# Point mutations in a minibinder against a Planctomycetia HEAT repeat protein

The starting design is a helical minibinder of 81 residues, modelled with its second and fourth helices against a HEAT repeat domain-containing protein from Planctomycetia. The target sequence may represent a single domain of that protein.

Target sequence: MHAEEKLALLLETVCDDCQEWRDVFGLKCLRLFDDVGPTAVRAVAELMASTAENAAKLHGSFLLAHSHQPEAARALTDILDVRQDDEVLEQIFEDSTDSPTMRTHAPFIARARDLSQRWSNSSLDDFLRSLGAAAG

Starting design: SNFSPLVIRLWDKMVKVVKKIDKKINNDDAIELLDIIDEMVKEDPRVKEEIAKYLEEAIKESKDEDFQKIIKHTIKIGLLS

Co-folded model of the target and the binder:
Amino acid sequence: MHAEEKLALLLETVCDDCQEWRDVFGLKCLRLFDDVGPTAVRAVAELMASTAENAAKLHGSFLLAHSHQPEAARALTDILDVRQDDEVLEQIFEDSTDSPTMRTHAPFIARARDLSQRWSNSSLDDFLRSLGAAAG
Amino acid sequence: SNFSPLVIRLWDKMVKVVKKIDKKINNDDAIELLDIIDEMVKEDPRVKEEIAKYLEEAIKESKDEDFQKIIKHTIKIGLLS
Repeated sequence: MHAEEKLALLLETVCDDCQEWRDVFGLKCLRLFDDVGPTAVRAVAELMASTAENAAKLHGSFLLAHSHQPEAARALTDILDVRQDDEVLEQIFEDSTDSPTMRTHAPFIARARDLSQRWSNSSLDDFLRSLGAAAG
Repeated sequence: SNFSPLVIRLWDKMVKVVKKIDKKINNDDAIELLDIIDEMVKEDPRVKEEIAKYLEEAIKESKDEDFQKIIKHTIKIGLLS
């Protein structure tokens, strides 16, 4: 299957409001996402920046946080600069707590610490705690 | 045209798991369905078309929208990707 076809299939599933997406299909979608490469990172990041649909943003958070692609961590960091609903921010920090990549990505950590000075949220606090991070 | 005994056993298991999901959605059963499909296709890629036909019929026969969504995603991600 060509990369363009894989990307289209991936974006179709990311946009679906399926409750089972994360727990059942997420790992297969992540494999497809990483197989397509940086084009998928850009497409998902653009979708998360532009869509009004939180379901797609929650699915995008999973893909960007767990990808082995270095572009994904940077893209997720940039998404923190875009205004997001609390639900989306909470999911980003929950996914990032489960990601060794995000827990070691210095730009993301810096943005999380900056956000914690003006936003009180248990998902963000849990992420920072996962770093052993009170030293800040 | 003829499928091996292993593929036939996996097919019967797939049918049972699909019916179980239709009765009550369970994430472990949905994951098992994906694993069974992967194993069948690895054993004989010719079975992909037959699996798709069966799953399409299961969608048509069900009135459960959540079941329909799971099976549609199984086709998209499990068979077509």

On binder helix 2, Asn27, Ala30, Ile31 and Leu34 gather around target Val24, with Leu34 also reaching Phe25 and Lys28. Binder Asn27 forms a hydrogen bond to target Asp23, and binder Asp38 a salt bridge with target Lys28. On helix 4, Ile70, His73, Lys76 and Ile77 meet target residues between Leu9 and Cys29.

All structures and effects described here are computed, not measured. Each step mutates the incumbent, the best design so far, and is compared with it. Only favored mutations are carried forward.

## Thr74Trp

Binder Thr74, on helix 4, only grazes target Phe25. Tryptophan here is predicted to destabilize the complex severely. The variant cannot be placed reliably on the target, possibly because the indole ring needs more room than this site offers.

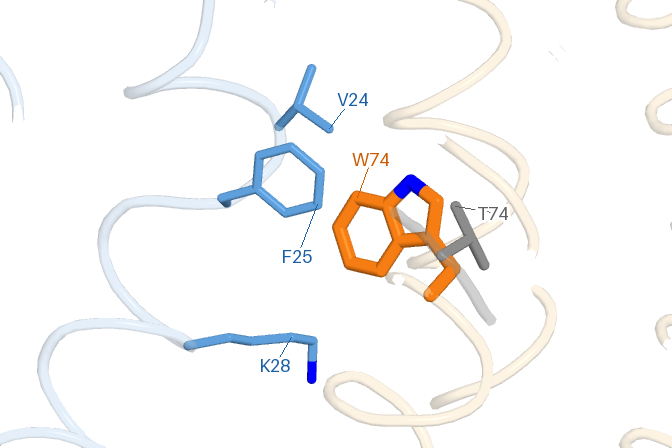
Thr74Trp is shown with the old side chain in gray, the new one in orange and target Val24, Phe25 and Lys28 in blue. Here and below, any dashes link polar atoms that lie close in one sampled model; a bond that most other predictions lack is treated as absent in the text.

## Ala30Trp

On helix 2, binder Ala30 rests against target Val24. The calculation strongly disfavors its replacement by tryptophan. No dependable binding arrangement emerges, which suggests that a large ring cannot occupy the place of a methyl group where the two proteins approach closely.

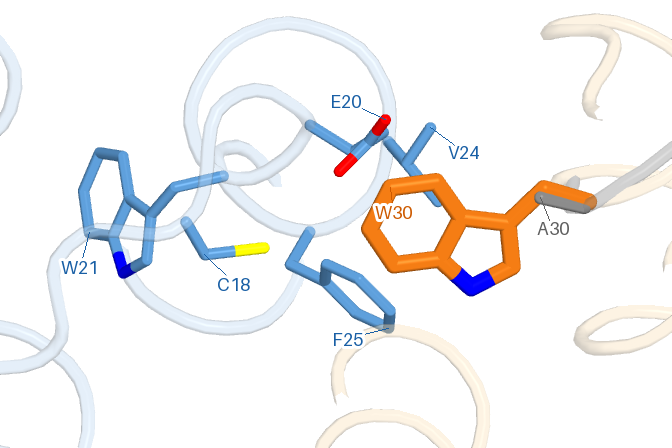
Ala30Trp is overlaid on the earlier design's pose, near target Glu20, Trp21, Val24 and Phe25.

## Tyr54Val

Binder Tyr54 lies on helix 3 and has no lasting contact with the target. Mutation to valine is predicted to stabilize the complex, and this variant becomes the incumbent. Val54 does not engage the target either, so contacts do not explain the gain. An effect on the binder's own helix packing is one possibility.

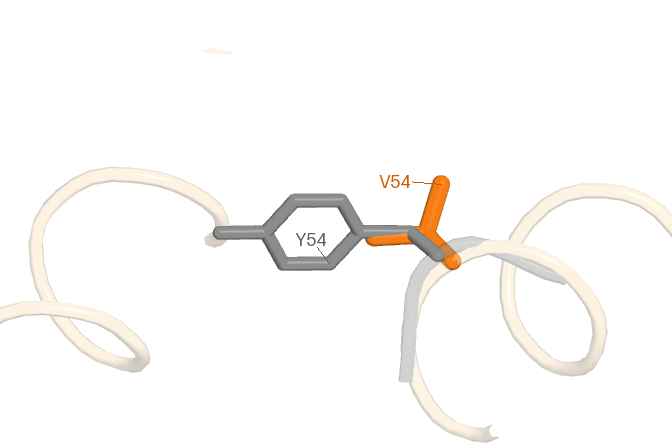
Tyr54Val is shown with no target residue near enough to draw.

## Ile25Asn

This step puts asparagine in place of binder Ile25, a loop residue that brushes target Glu20. The mutation is heavily disfavored by the calculation. Asn25 keeps no consistent contact with the target. So small a contact loss hardly accounts for the result, and the hydrophobic isoleucine may also help position the loop before helix 2.

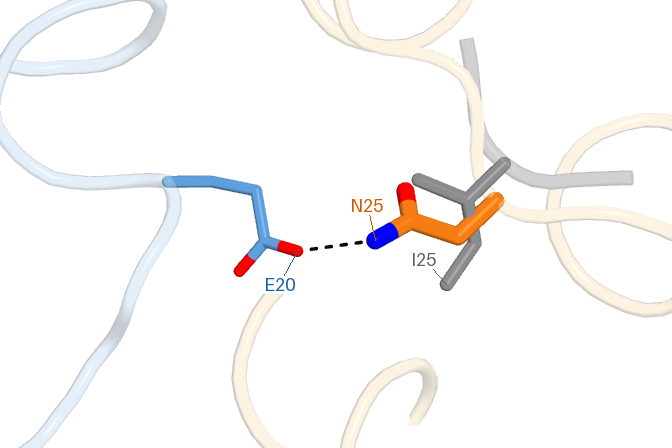
Ile25Asn appears beside target Glu20.

## Ile77Val

Binder Ile77, on helix 4, sits against target Thr13, Lys28 and Cys29. Shortening it to valine is predicted to destabilize the complex. Val77 retains target Lys28 and Cys29 and meets Phe25, but loses Thr13. The smaller side chain probably spans the space between the two target helices less well.

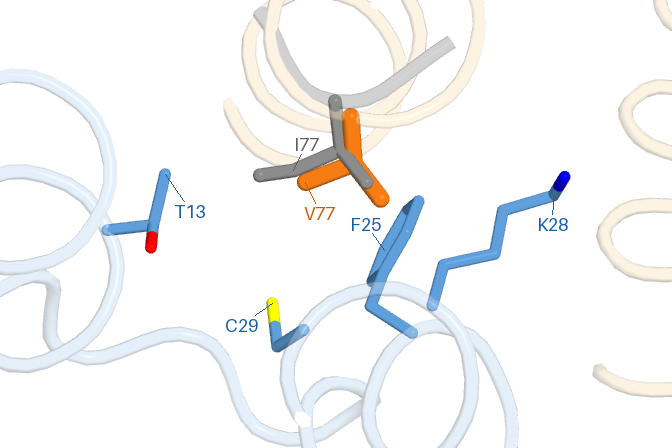
Ile77Val is drawn with target Thr13, Phe25, Lys28 and Cys29.

## Ile77Met

Methionine next replaces the same isoleucine, beside target Thr13, Lys28 and Cys29. The calculation disfavors the change. Met77 keeps those partners and adds target Leu9 and Phe25, while binder His73 gains a hydrogen bond to target Asp16. The wider reach may fail to compensate for exchanging a compact, branched side chain for a flexible one.

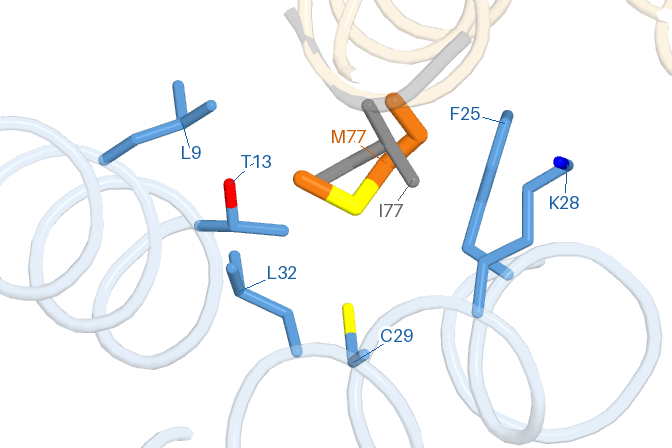
Ile77Met is shown among target Leu9, Thr13, Phe25, Lys28, Cys29 and Leu32.

## Ala30Met

Binder Ala30, in contact with target Val24, is changed to methionine. A less stable complex is predicted. Met30 still lies against Val24, binder Ile70 now meets target Phe25, and binder His73 forms a hydrogen bond to target Asp16. These additions do not explain the loss, though the longer side chain may disturb the seating of helix 2.

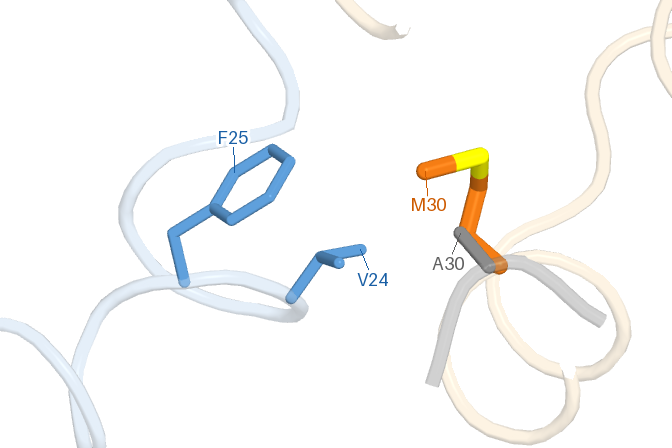
Ala30Met appears with target Val24 and Phe25.

## Thr74Ile

Isoleucine preserves the branching of binder Thr74, at the edge of target Phe25, but removes its hydroxyl. This mutation is disfavored by the calculation. Binder Ile74, Ile70 and Ile77 all now press against Phe25, while binder His73 loses its contact with target Thr13. Closer packing at one spot may shift helix 4 at the expense of another.

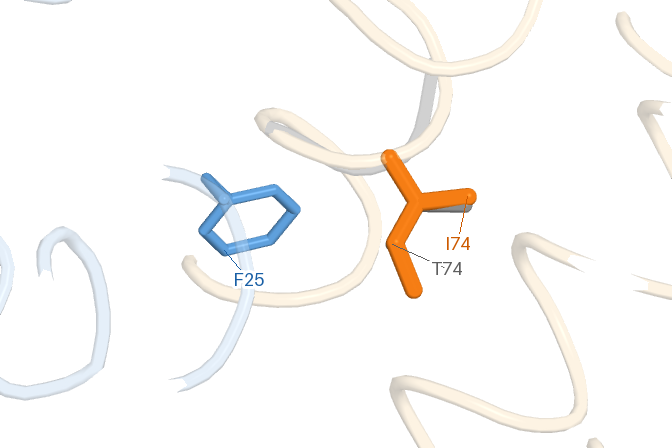
Thr74Ile is shown next to target Phe25.

## Ile77Phe

Phenylalanine is introduced where binder Ile77 meets target Thr13, Lys28 and Cys29. It is predicted to destabilize the complex. Phe77 keeps Thr13 and Cys29 but not Lys28, and binder Lys76 loses contact with target Thr13. With smaller, more flexible and aromatic replacements all disfavored, the site appears to select for the shape of isoleucine beyond hydrophobicity alone.

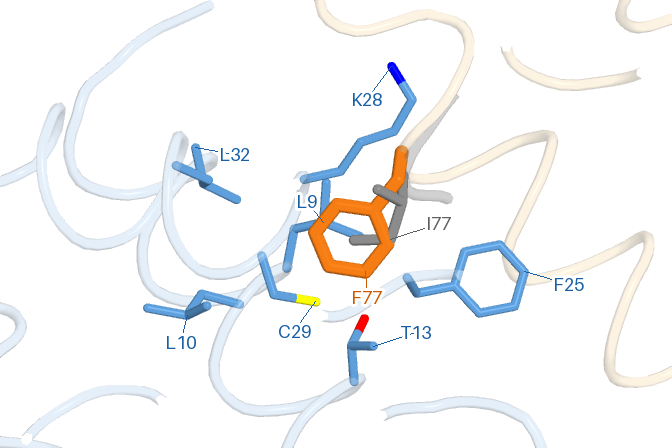
Ile77Phe is drawn with nearby target residues, including Thr13, Phe25, Lys28 and Cys29.

## Lys76Tyr

Binder Lys76, on helix 4, lies along target Leu9 and Thr13 and forms a salt bridge with Glu12. Tyrosine at this position is predicted to stabilize the complex greatly, and it joins Val54 in the incumbent.

Tyr76 covers target Leu9, Glu12 and Thr13. Binder Lys72 takes over the salt bridge to Glu12, and binder Lys69 comes against target Asp16. The ring probably offers the target helix a broader nonpolar surface, while a neighboring lysine preserves the charge pairing.

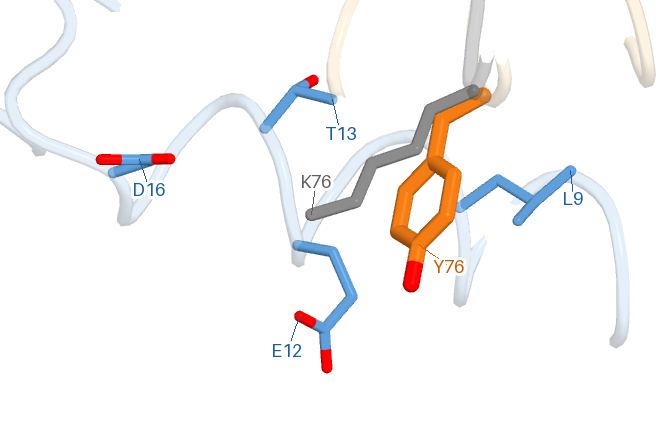
Lys76Tyr is shown with target Leu9, Glu12, Thr13 and Asp16.

## His73Asn

Binder His73, on helix 4, nestles among target Thr13, Asp16, Cys18 and Phe25. Asparagine in its place is strongly disfavored by the calculation. The variant has no well-defined position on the target. A small amide can form hydrogen bonds, but it likely cannot fill the space that the imidazole ring occupies.

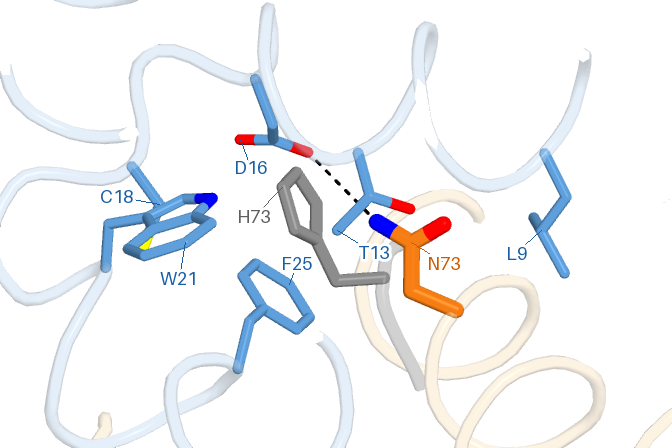
His73Asn appears amid target residues including Thr13, Asp16, Cys18 and Phe25.

## Leu80Met

Near the end of helix 4, binder Leu80 makes only glancing contact with target Met1 and Leu9. Substituting methionine is predicted to destabilize the complex sharply. Met80 lightly touches target Met1 and Lys6. Such marginal contacts leave the size of the effect unexplained.

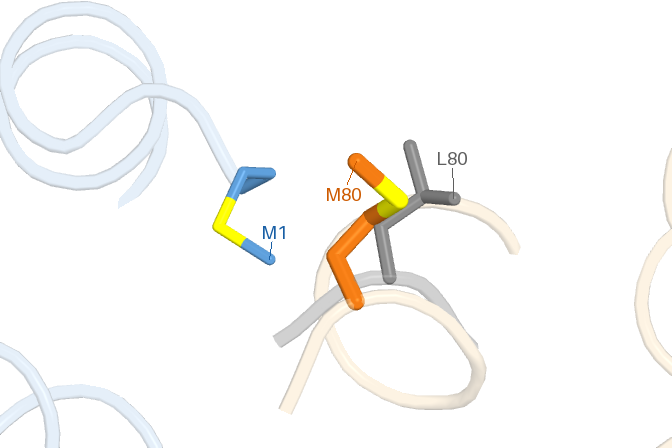
Leu80Met is shown near target Met1, with the old binder superimposed on the new pose.

## Thr74Ser

Serine keeps the hydroxyl of binder Thr74, which skims target Phe25, and removes its methyl group. The calculation disfavors this by a wide margin. No trustworthy docked arrangement results. Taken with tryptophan and isoleucine, the outcome suggests that both the modest size and the branching of threonine matter, perhaps for seating helix 4.

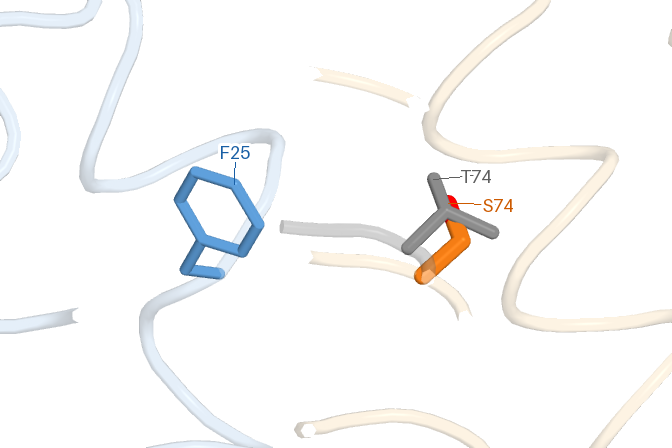
Thr74Ser is drawn beside target Phe25.

## Leu80Phe

Binder Leu80, on the fringe of target Met1 and Leu9, is now changed to phenylalanine. A much less stable complex is predicted. The binder's placement becomes uncertain, so no new contacts can be assigned. Since methionine is also disfavored, the shape of leucine may support the end of the helix in a way its target contacts do not reveal.

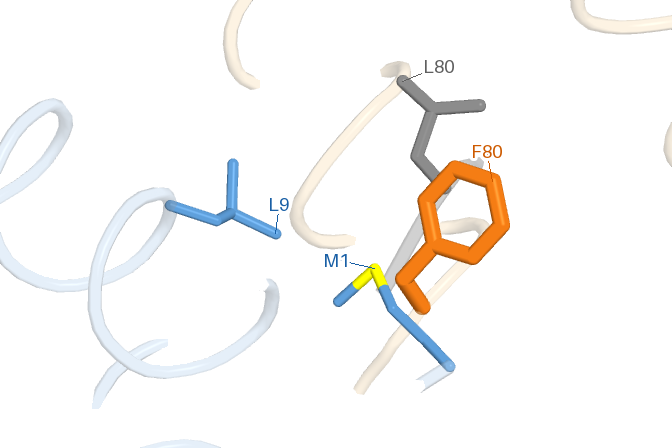
Leu80Phe appears with target Met1 and Leu9.

## Asp66Arg

This step reverses the charge of binder Asp66, a helix 4 residue with no persistent target contact. The calculation favors arginine, which enters the incumbent alongside Val54 and Tyr76.

Arg66 lies against target Gln19 and Glu20 and forms a salt bridge with the latter. Binder Lys69 also gains a salt bridge to target Asp16. A long, positive side chain plausibly suits this acidic stretch of the target better than a short, negative one.

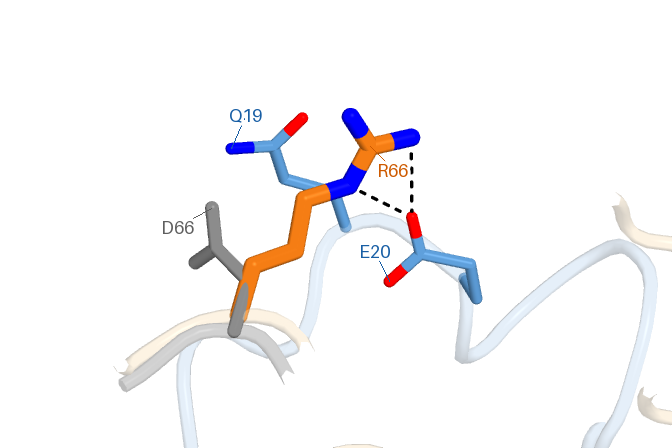
Asp66Arg is shown with target Gln19 and Glu20.

## Leu79Lys

Binder Leu79, also on helix 4, does not regularly touch the target. Its mutation to lysine is predicted to be highly destabilizing for the complex. The variant finds no reliable orientation on the target. Interface contacts offer no explanation, but a charge here may disrupt hydrophobic packing within the binder.

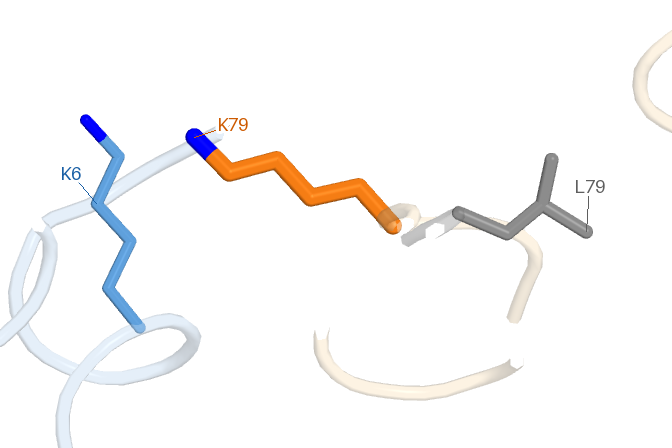
Leu79Lys is overlaid on the earlier design's pose, near target Lys6.

## His73Asn with Arg66 present

Asparagine again replaces binder His73, which in this incumbent contacts target Thr13, Asp16, Cys18 and Phe25 and forms a hydrogen bond to the Thr13 backbone. The calculation strongly disfavors the mutation. Asn73 forms a hydrogen bond to Asp16 and still meets Phe25, but loses Thr13 and Cys18, and binder Ile70 parts from target Phe25. The new hydrogen bond apparently cannot substitute for the fit of the ring.

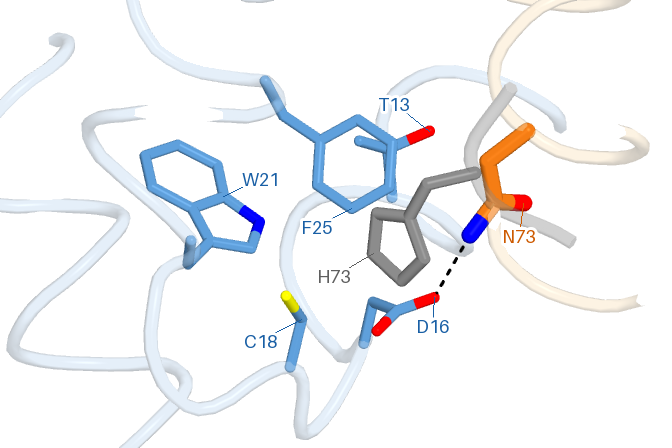
His73Asn is drawn with target Thr13, Asp16, Cys18, Trp21 and Phe25.

## Ala30Gly

Glycine removes the methyl group that binder Ala30 sets against target Val24. The predicted result is a large destabilization of the complex. The binder adopts a different pose, in which Gly30 only grazes target Lys28. Lost packing and the low helix propensity of glycine may both contribute. Larger residues are also disfavored, so alanine seems to match the available space.

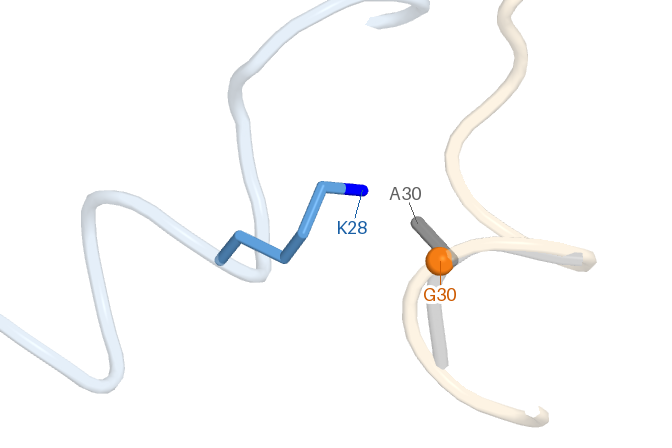
Ala30Gly is shown near target Lys28, with the old binder superimposed on the new pose.

## The design with Tyr54Val, Asp66Arg and Lys76Tyr

The best design overall carries these three mutations and is predicted to form a much more stable complex than the starting design. Its interface is modelled with confidence.

Final design: SNFSPLVIRLWDKMVKVVKKIDKKINNDDAIELLDIIDEMVKEDPRVKEEIAKVLEEAIKESKDERFQKIIKHTIYIGLLS

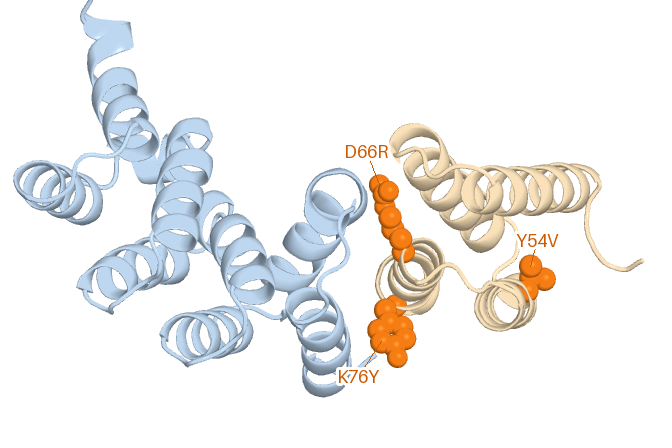
The whole final complex is shown with the target in pale blue, the binder in pale orange and the side chains from Tyr54Val, Asp66Arg and Lys76Tyr as orange spheres.

## What the predictions favor against this target

At the center of the interface, the predictions favor closely fitted side chains. Binder helix 2 covers target Val24 and Phe25 with a small alanine at 30 and aliphatic residues at 31 and 34, while binder Asp38 pairs with target Lys28. On helix 4, histidine is preferred at 73, between target Thr13, Cys18 and Phe25, and isoleucine at 77, against target Thr13, Lys28 and Cys29. The largest predicted gain comes from tyrosine at binder position 76, across target Leu9, Glu12 and Thr13.

Along the acidic edge, the predictions favor positive charge. Binder Arg66 pairs with target Glu20, Lys69 with target Asp16 and Asp17, and Lys72 with target Glu12 and Asp16. Of these binder positions, only 66 is tested by mutation.

The calculations argue against resizing binder Ala30 or Thr74, exchanging His73 for a small amide, or reshaping Ile77, even when a replacement adds contacts. They also favor valine over tyrosine at 54 and the retention of binder Ile25, Leu79 and Leu80, so a residue that scarcely meets the target should not be assumed free to change.